# Designing a minibinder against a DUF2712 protein

The target was a DUF2712 domain-containing protein from Lactobacillaceae.

Target sequence: MNFKRVAMAVGLSGALLLSSVPVNASNDNHNYSFRIYGLKQNSQSAGRYRQTKNYKNNWKVKLVSSGEGVHTKSIFWLEKAGGKNISESVKKQQGKGASYRRVKSSFPGGRTVMLTAQNNNFNGSEFNVSGYWDEETGRIQ

Starting binder sequence: SFLESFAKLATRGLSPAEQKKMLKKVEEVEGNITLEGFTELEAALQKAGDKLGPDDLNDEERAEMISDYRKFMRLKRRLEREAAAQ

Backbone model:
Amino acid sequence: MNFKRVAMAVGLSGALLLSSVPVNASNDNHNYSFRIYGLKQNSQSAGRYRQTKNYKNNWKVKLVSSGEGVHTKSIFWLEKAGGKNISESVKKQQGKGASYRRVKSSFPGGRTVMLTAQNNNFNGSEFNVSGYWDEETGRIQ
Amino acid sequence: SFLESFAKLATRGLSPAEQKKMLKKVEEVEGNITLEGFTELEAALQKAGDKLGPDDLNDEERAEMISDYRKFMRLKRRLEREAAAQ
Repeated sequence: MNFKRVAMAVGLSGALLLSSVPVNASNDNHNYSFRIYGLKQNSQSAGRYRQTKNYKNNWKVKLVSSGEGVHTKSIFWLEKAGGKNISESVKKQQGKGASYRRVKSSFPGGRTVMLTAQNNNFNGSEFNVSGYWDEETGRIQ
Repeated sequence: SFLESFAKLATRGLSPAEQKKMLKKVEEVEGNITLEGFTELEAALQKAGDKLGPDDLNDEERAEMISDYRKFMRLKRRLEREAAAQ
């Protein structure tokens, strides 16, 4: 009798606690490092899961280092699998604080996304860039 | 031609009127290929390509544009060598 009652009580408490815990709700800094290629070819980070269902939950990006030089710009956006653009883009200046942007309303989340970048200019230059990003920050705008 | 292909792809971020104007410039350059004309076309295409956004080209079109650019630069370098030999 006591053994069965104890087992039922533990099962109910565990299920309720797990179902109410949010996942990936914090505003974090995730490093990226990749090479920018010429002619606005695209480069991507490894993927991160964007849990939110709210397209106004901003992603963010900062360009910390650029082989193109101090205060130069690169363009950043998010893609989903298959190379589909799912966000507003940002022309990010090296050294400026992180920029916050929406995803497109048709792609609010529930998928893995990749930080994607290209040269701000249409030329043959190649250079390395690095910085940090977050696929969802919890900032709603 | 690869010049027409390159210009069509590089101007995808511009208005139809601007695209048509660029293609006319390409026709003029194709009619009399000179280093001066090619250099002016390169500058115009670079300025046009600065307007390319993430959705303007798919992967196949981007690969084609890269191939066209390599041909463009090969021809430019040939014109530069010929001018230097004079």

All structures and binding outcomes here were computed predictions, not measurements.

## 1. Positions 38, 50 and 69

The first candidate changed binder phenylalanine 38 to isoleucine, aspartate 50 to glutamate and tyrosine 69 to phenylalanine. In silico it underperformed the starting design, which remained the reference. Asp50 had hydrogen-bonded with target Lys40 and Phe122, Tyr69 had rested against target Leu39, and Phe38 had lacked steady target contacts. No reliable binding arrangement emerged to explain why these conservative changes hurt.

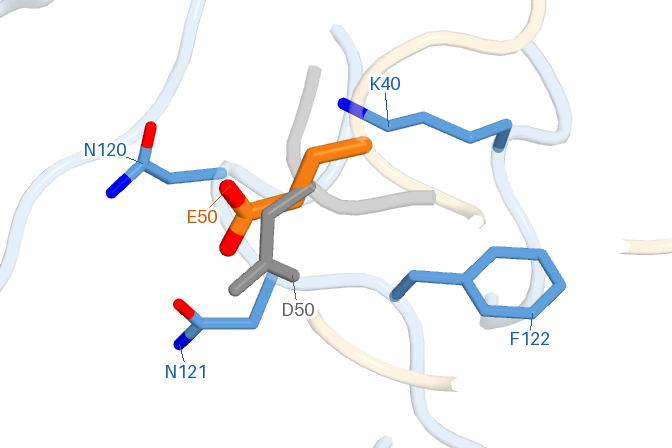
Aspartate 50 (gray) to glutamate (orange), with target Lys40 and Phe122 in blue. Each close-up shows one of several predicted models, with close polar atoms joined by dashes; only those that persist from model to model count as bonds in the text.

## 2. Positions 30, 34 and 52

With glutamate 30 to aspartate, threonine 34 to serine and leucine 52 to glutamate, predicted affinity fell. Only Leu52, in a binder loop, had engaged the target, lying against its Phe122 and making a backbone hydrogen bond to its Lys40. A charge beside that aromatic ring was plausibly unfavorable.

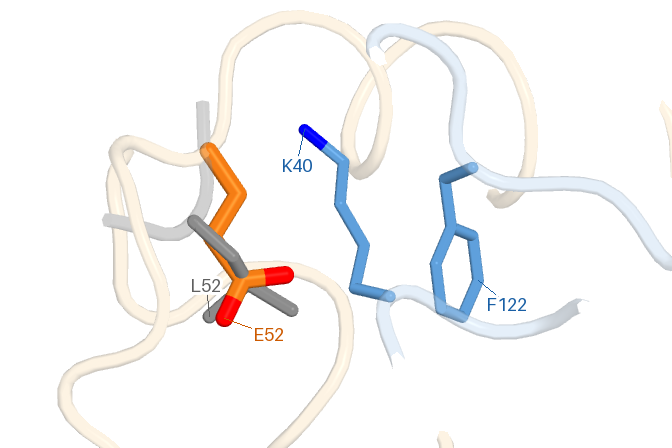
Leucine 52 to glutamate, with target Lys40 and Phe122.

## 3. Positions 6 and 55

Mutating phenylalanine 6 to methionine and aspartate 55 to arginine made the modelled interface deteriorate. Phe6, on helix 1, had contacted target Phe122, while the loop's Asp55 had hydrogen-bonded to target Asn85 and formed a salt bridge with target Lys104. Lost aromatic packing or the reversed charge could have been responsible.

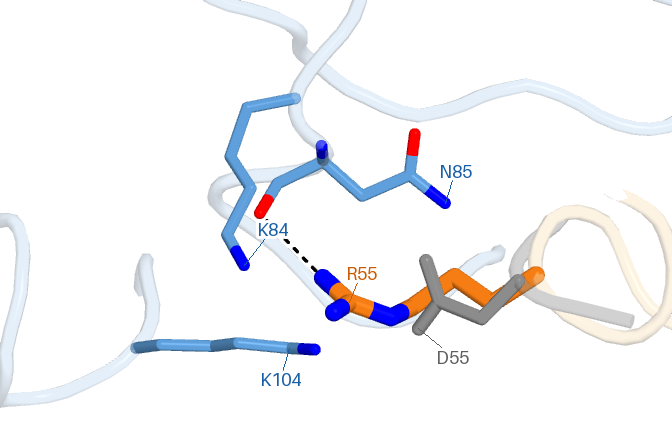
Aspartate 55 to arginine, with target Lys84, Asn85 and Lys104.

## 4. Positions 46, 62 and 69

This candidate combined glutamine 46 to valine, arginine 62 to alanine and tyrosine 69 to glutamate, and greatly underperformed in silico. Gln46 had only grazed target Phe122, whereas Arg62 had hydrogen-bonded to the backbone of target Lys40. Glutamate probably replaced Tyr69 poorly against the target's nonpolar Leu39.

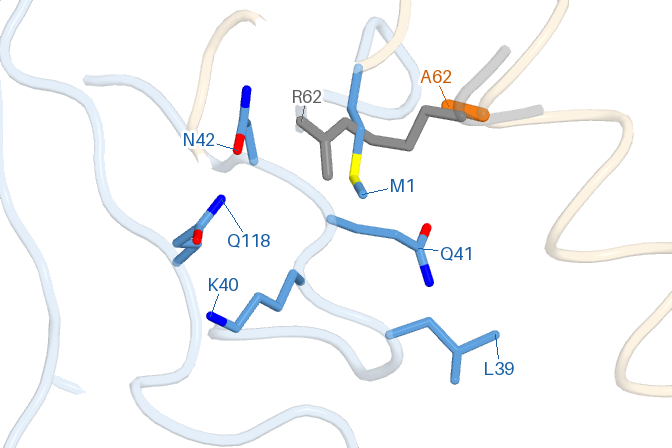
Arginine 62 to alanine, with target Leu39, Lys40 and Gln41.

## 5. Positions 10 and 62

After alanine 10 to tryptophan and arginine 62 to valine, predicted affinity fell sharply. The small Ala10 had sat against target Phe122, where tryptophan may not have fitted. Valine could not reproduce arginine's hydrogen bond and generally suits helices poorly, so either mutation might have contributed.

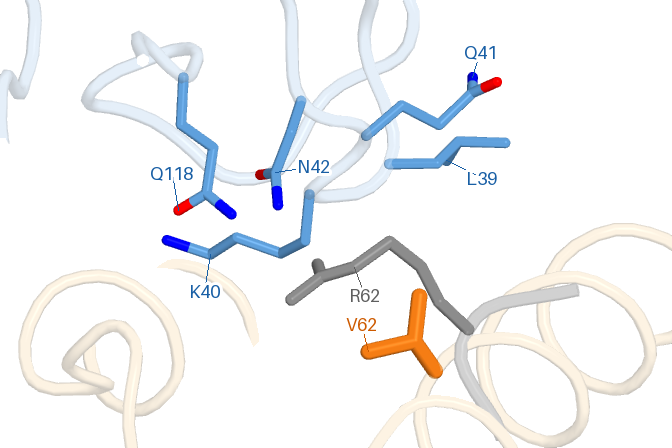
Arginine 62 to valine, with target Lys40, Gln41 and Asn42.

## 6. Positions 55 and 69

Aspartate 55 to histidine came with tyrosine 69 to methionine, and the modelled interface deteriorated markedly. The pair removed the carboxylate facing target Asn85 and Lys104 and the ring covering target Leu39. The candidate could not be placed reliably, so any replacement contacts were unknown.

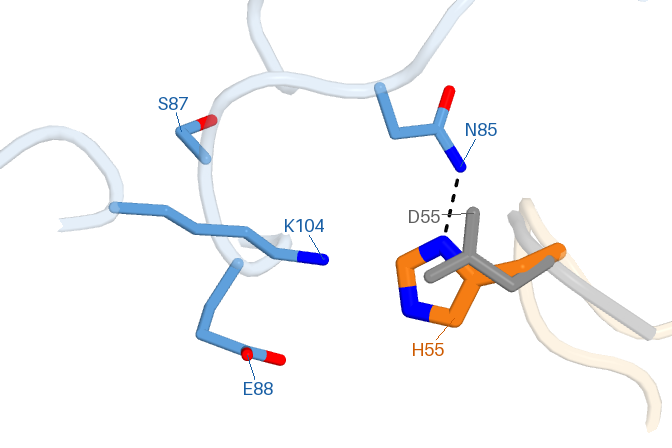
Aspartate 55 to histidine, with target Asn85 and Lys104.

## 7. Positions 49, 54 and 62

Glycine 49 to glutamate, proline 54 to isoleucine and arginine 62 to proline together brought a steep fall in predicted affinity. Gly49 had skimmed target Lys40 and Phe122, and Pro54 had leaned on target Trp77 and Ser89. Removing one proline may have loosened the loop, while adding another may have distorted helix 4.

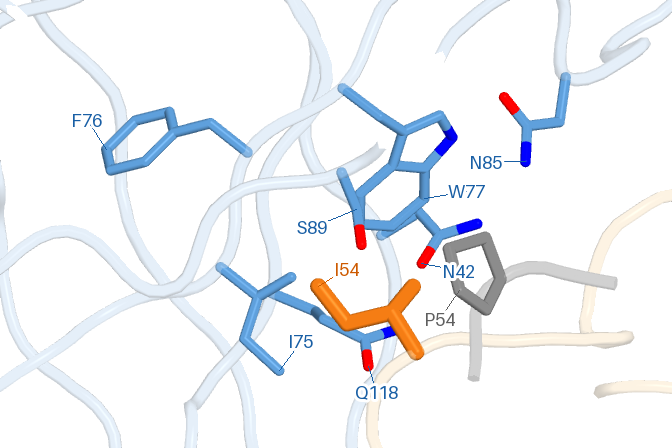
Proline 54 to isoleucine, overlaid on the reference pose, with target Trp77 and Ser89.

## 8. Positions 6 and 65

The candidate carrying phenylalanine 6 to tryptophan and methionine 65 to phenylalanine underperformed in silico. Both original side chains had met target Phe122, from helices 1 and 4 respectively. Enlarging them together may have crowded the space for that ring.

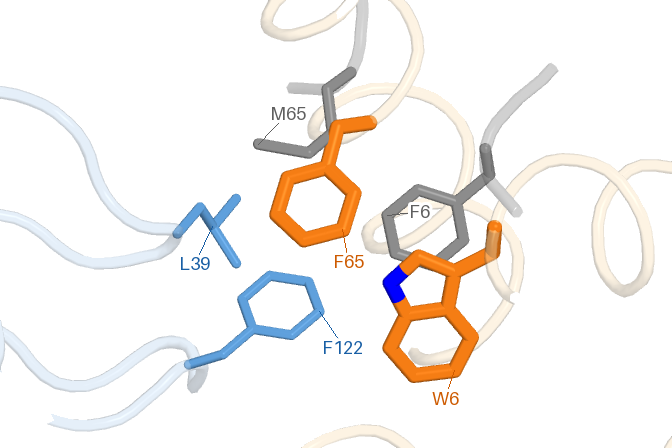
Methionine 65 to phenylalanine and phenylalanine 6 to tryptophan, with target Leu39 and Phe122.

## 9. Positions 50 and 65

With aspartate 50 to threonine and methionine 65 to threonine, predicted affinity rose sharply, and this candidate became the reference. Thr65 kept methionine's contact with target Phe122 and added target Leu39. Thr50 traded aspartate's hydrogen bonds for glancing contacts with target Lys40, Asn120, Asn121 and Phe122.

Elsewhere, binder Tyr69 reached target Gly124, while binder Asp55 lost its packing against target Asn85 and its salt bridge. A smaller residue at 65 or a neutral one at 50 may have let the surfaces settle together, but neither mutation was tested alone.

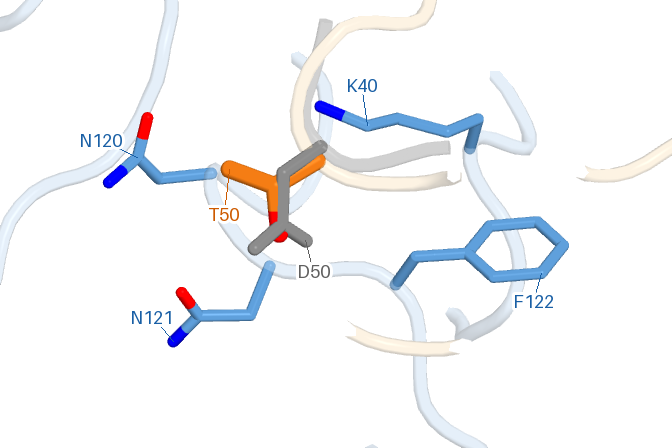
Aspartate 50 to threonine, with target Lys40, Asn120, Asn121 and Phe122.

## 10. Positions 49 and 66

Glycine 49 to alanine was paired with isoleucine 66 to asparagine, and the modelled interface deteriorated severely. Ile66 had packed against target Leu39 and Gln41, a role probably ill suited to polar asparagine. Even a methyl group at 49 may also have crowded target Lys40 or Phe122.

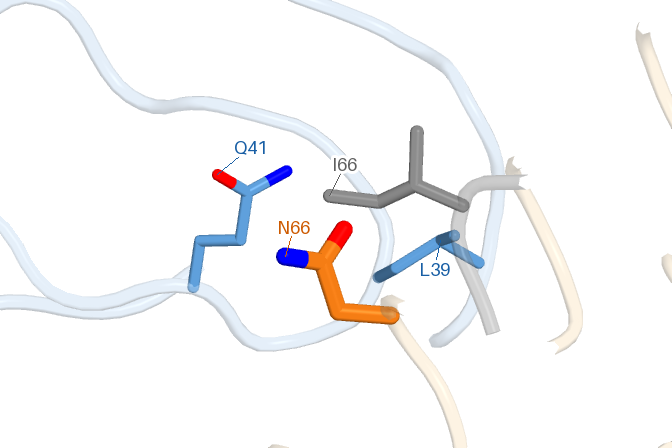
Isoleucine 66 to asparagine, with target Leu39 and Gln41.

## 11. Positions 49, 50 and 53

This candidate changed glycine 49 to methionine, threonine 50 to tryptophan and glycine 53 to lysine, and underperformed by a wide margin in silico. Gly49 and Thr50 had both brushed target Lys40 and Phe122, and Gly53 had brushed target Gln118. Those light contacts may have marked tight spaces with no room for large side chains.

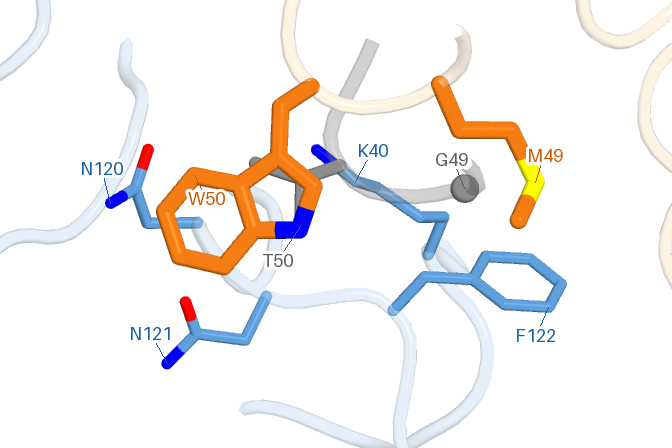
Threonine 50 to tryptophan and glycine 49 to methionine, with target Lys40 and Phe122.

## 12. Positions 10, 46 and 52

Following alanine 10 to lysine, glutamine 46 to asparagine and leucine 52 to alanine, predicted affinity fell steeply. Ala10 and Leu52 had both pressed on target Phe122, which Gln46 had scarcely reached. Adding a charge and trimming the leucine probably spoiled the ring's nonpolar surroundings.

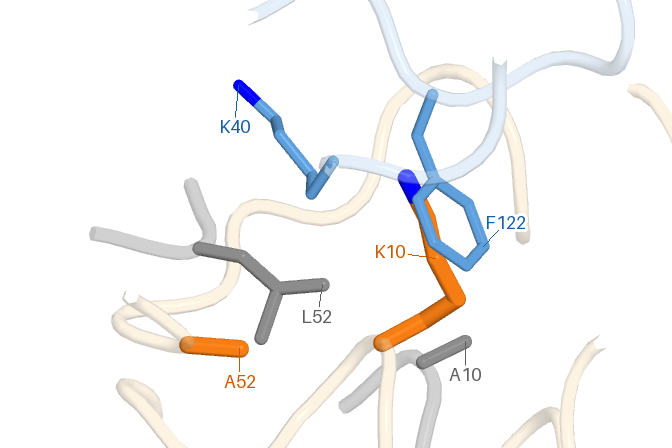
Leucine 52 to alanine and alanine 10 to lysine, overlaid on the reference pose, with target Lys40 and Phe122.

## 13. Positions 46, 52 and 62

Glutamine 46 to glutamate came with leucine 52 to methionine and arginine 62 to leucine, and the modelled interface improved. All three joined the two threonines in the new reference. Glu46 turned a faint contact with target Asn123 into packing and a hydrogen bond. Met52 retained leucine's contacts with target Lys40 and Phe122 and restored a backbone hydrogen bond to that lysine. Leu62 nestled against target Lys40 and Gln41, whereas arginine had by then made only marginal contacts.

Binder Pro54 gained a backbone hydrogen bond to target Gln118 and binder Leu57 met target Lys40, although binder Ile66 left target Leu39. Nonpolar packing along the lysine's hydrocarbon stem may have helped, but no single mutation could be credited.

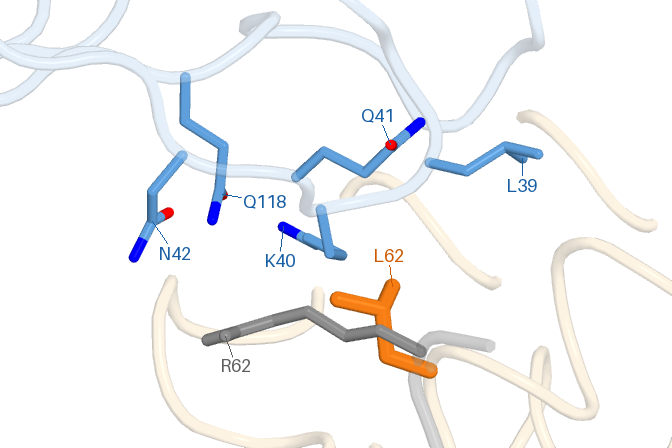
Arginine 62 to leucine, with target Lys40, Gln41 and Gln118.

## 14. Positions 46 and 54

The candidate with glutamate 46 to phenylalanine and proline 54 to leucine strongly underperformed in silico. Phenylalanine could not keep glutamate's hydrogen bond to target Asn123. Proline's rigid ring may have held the loop against target Trp77 and Gln118, consistent with candidate 7.

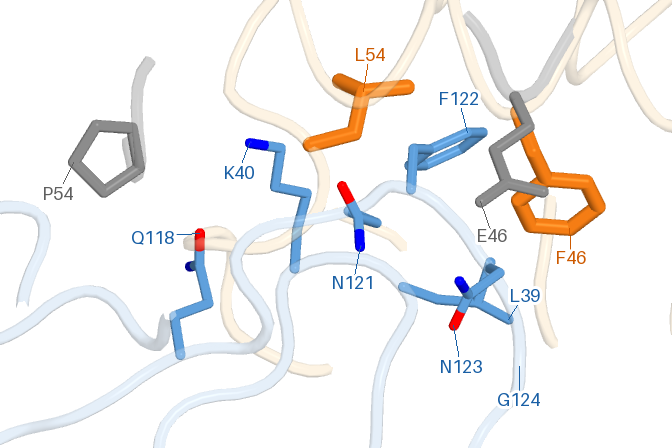
Glutamate 46 to phenylalanine and proline 54 to leucine, overlaid on the reference pose, with target Gln118 and Asn123.

## 15. Positions 10, 57 and 69

With alanine 10 to threonine, leucine 57 to phenylalanine and tyrosine 69 to serine, predicted affinity fell substantially. Tyr69 had covered target Leu39 and Gly124 and hydrogen-bonded to the glycine's backbone, a span likely beyond serine. The larger residues at 10 and 57 may also have crowded target Phe122 and Lys40.

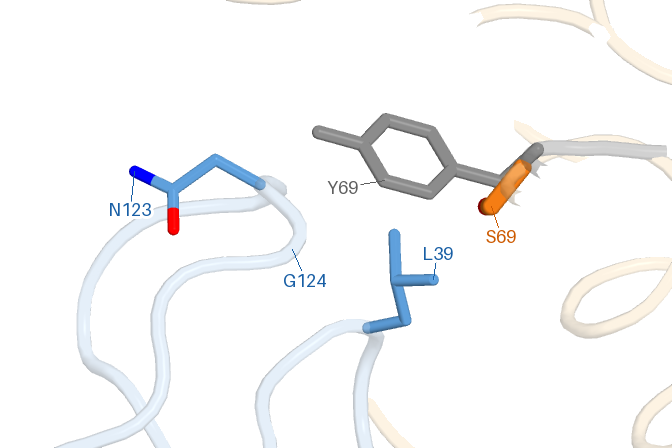
Tyrosine 69 to serine, overlaid on the reference pose, with target Leu39 and Gly124.

## 16. Positions 49, 65 and 66

Mutating glycine 49 to tyrosine, threonine 65 to isoleucine and isoleucine 66 to serine made the modelled interface deteriorate greatly. The first two added bulk near target Phe122, and the third shortened the side chain that had met target Gln41. Without a dependable model of the complex, crowding and lost packing both remained possible.

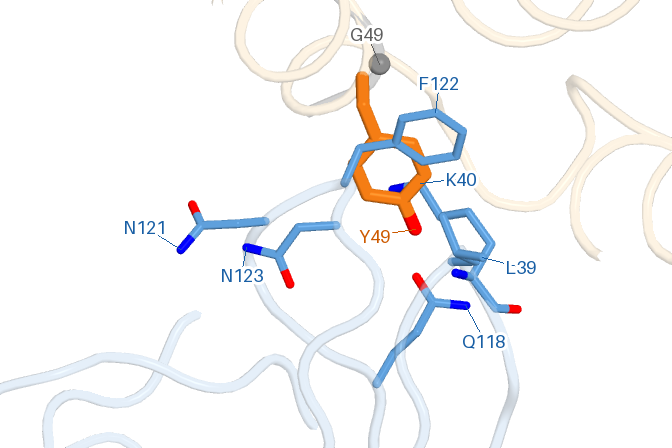
Glycine 49 to tyrosine, overlaid on the reference pose, with target Lys40 and Phe122.

## What the predictions favored

Candidate 13 was the best design, far outperforming the start in silico with Glu46, Thr50, Met52, Leu62 and Thr65.

Final binder sequence: SFLESFAKLATRGLSPAEQKKMLKKVEEVEGNITLEGFTELEAALEKAGTKMGPDDLNDEELAETISDYRKFMRLKRRLEREAAAQ

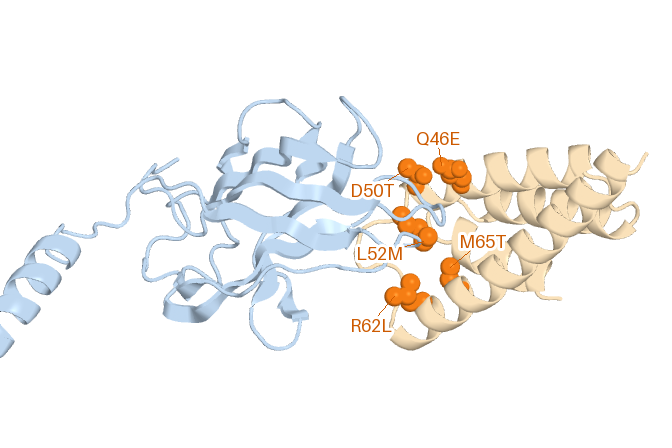
The final complex, with the target pale blue, the binder pale orange and the mutated side chains as orange spheres.

The predictions favored surrounding target Phe122 with uncharged binder residues: aromatic Phe6, small Ala10, flexible Met52 and compact Thr65. Nonpolar Met52, Leu57 and Leu62 lined target Lys40, while Leu62 and Ile66 met target Gln41. Rings suited two other sites, with Pro54 against target Trp77 and Tyr69 across target Leu39 and Gly124. Polar Glu46, Thr50 and Asp55 supplied hydrogen bonds to the target's Asn123, Phe122 backbone and Asn85, respectively.

The predictions disfavored candidates that enlarged binder Ala10 or Gly49, made position 52 charged or tiny, made position 66 polar, or replaced Phe6, Pro54, Asp55 or Tyr69. These cautions remained inferences, because mutations always came in groups and no underperforming candidate could be positioned confidently on the target.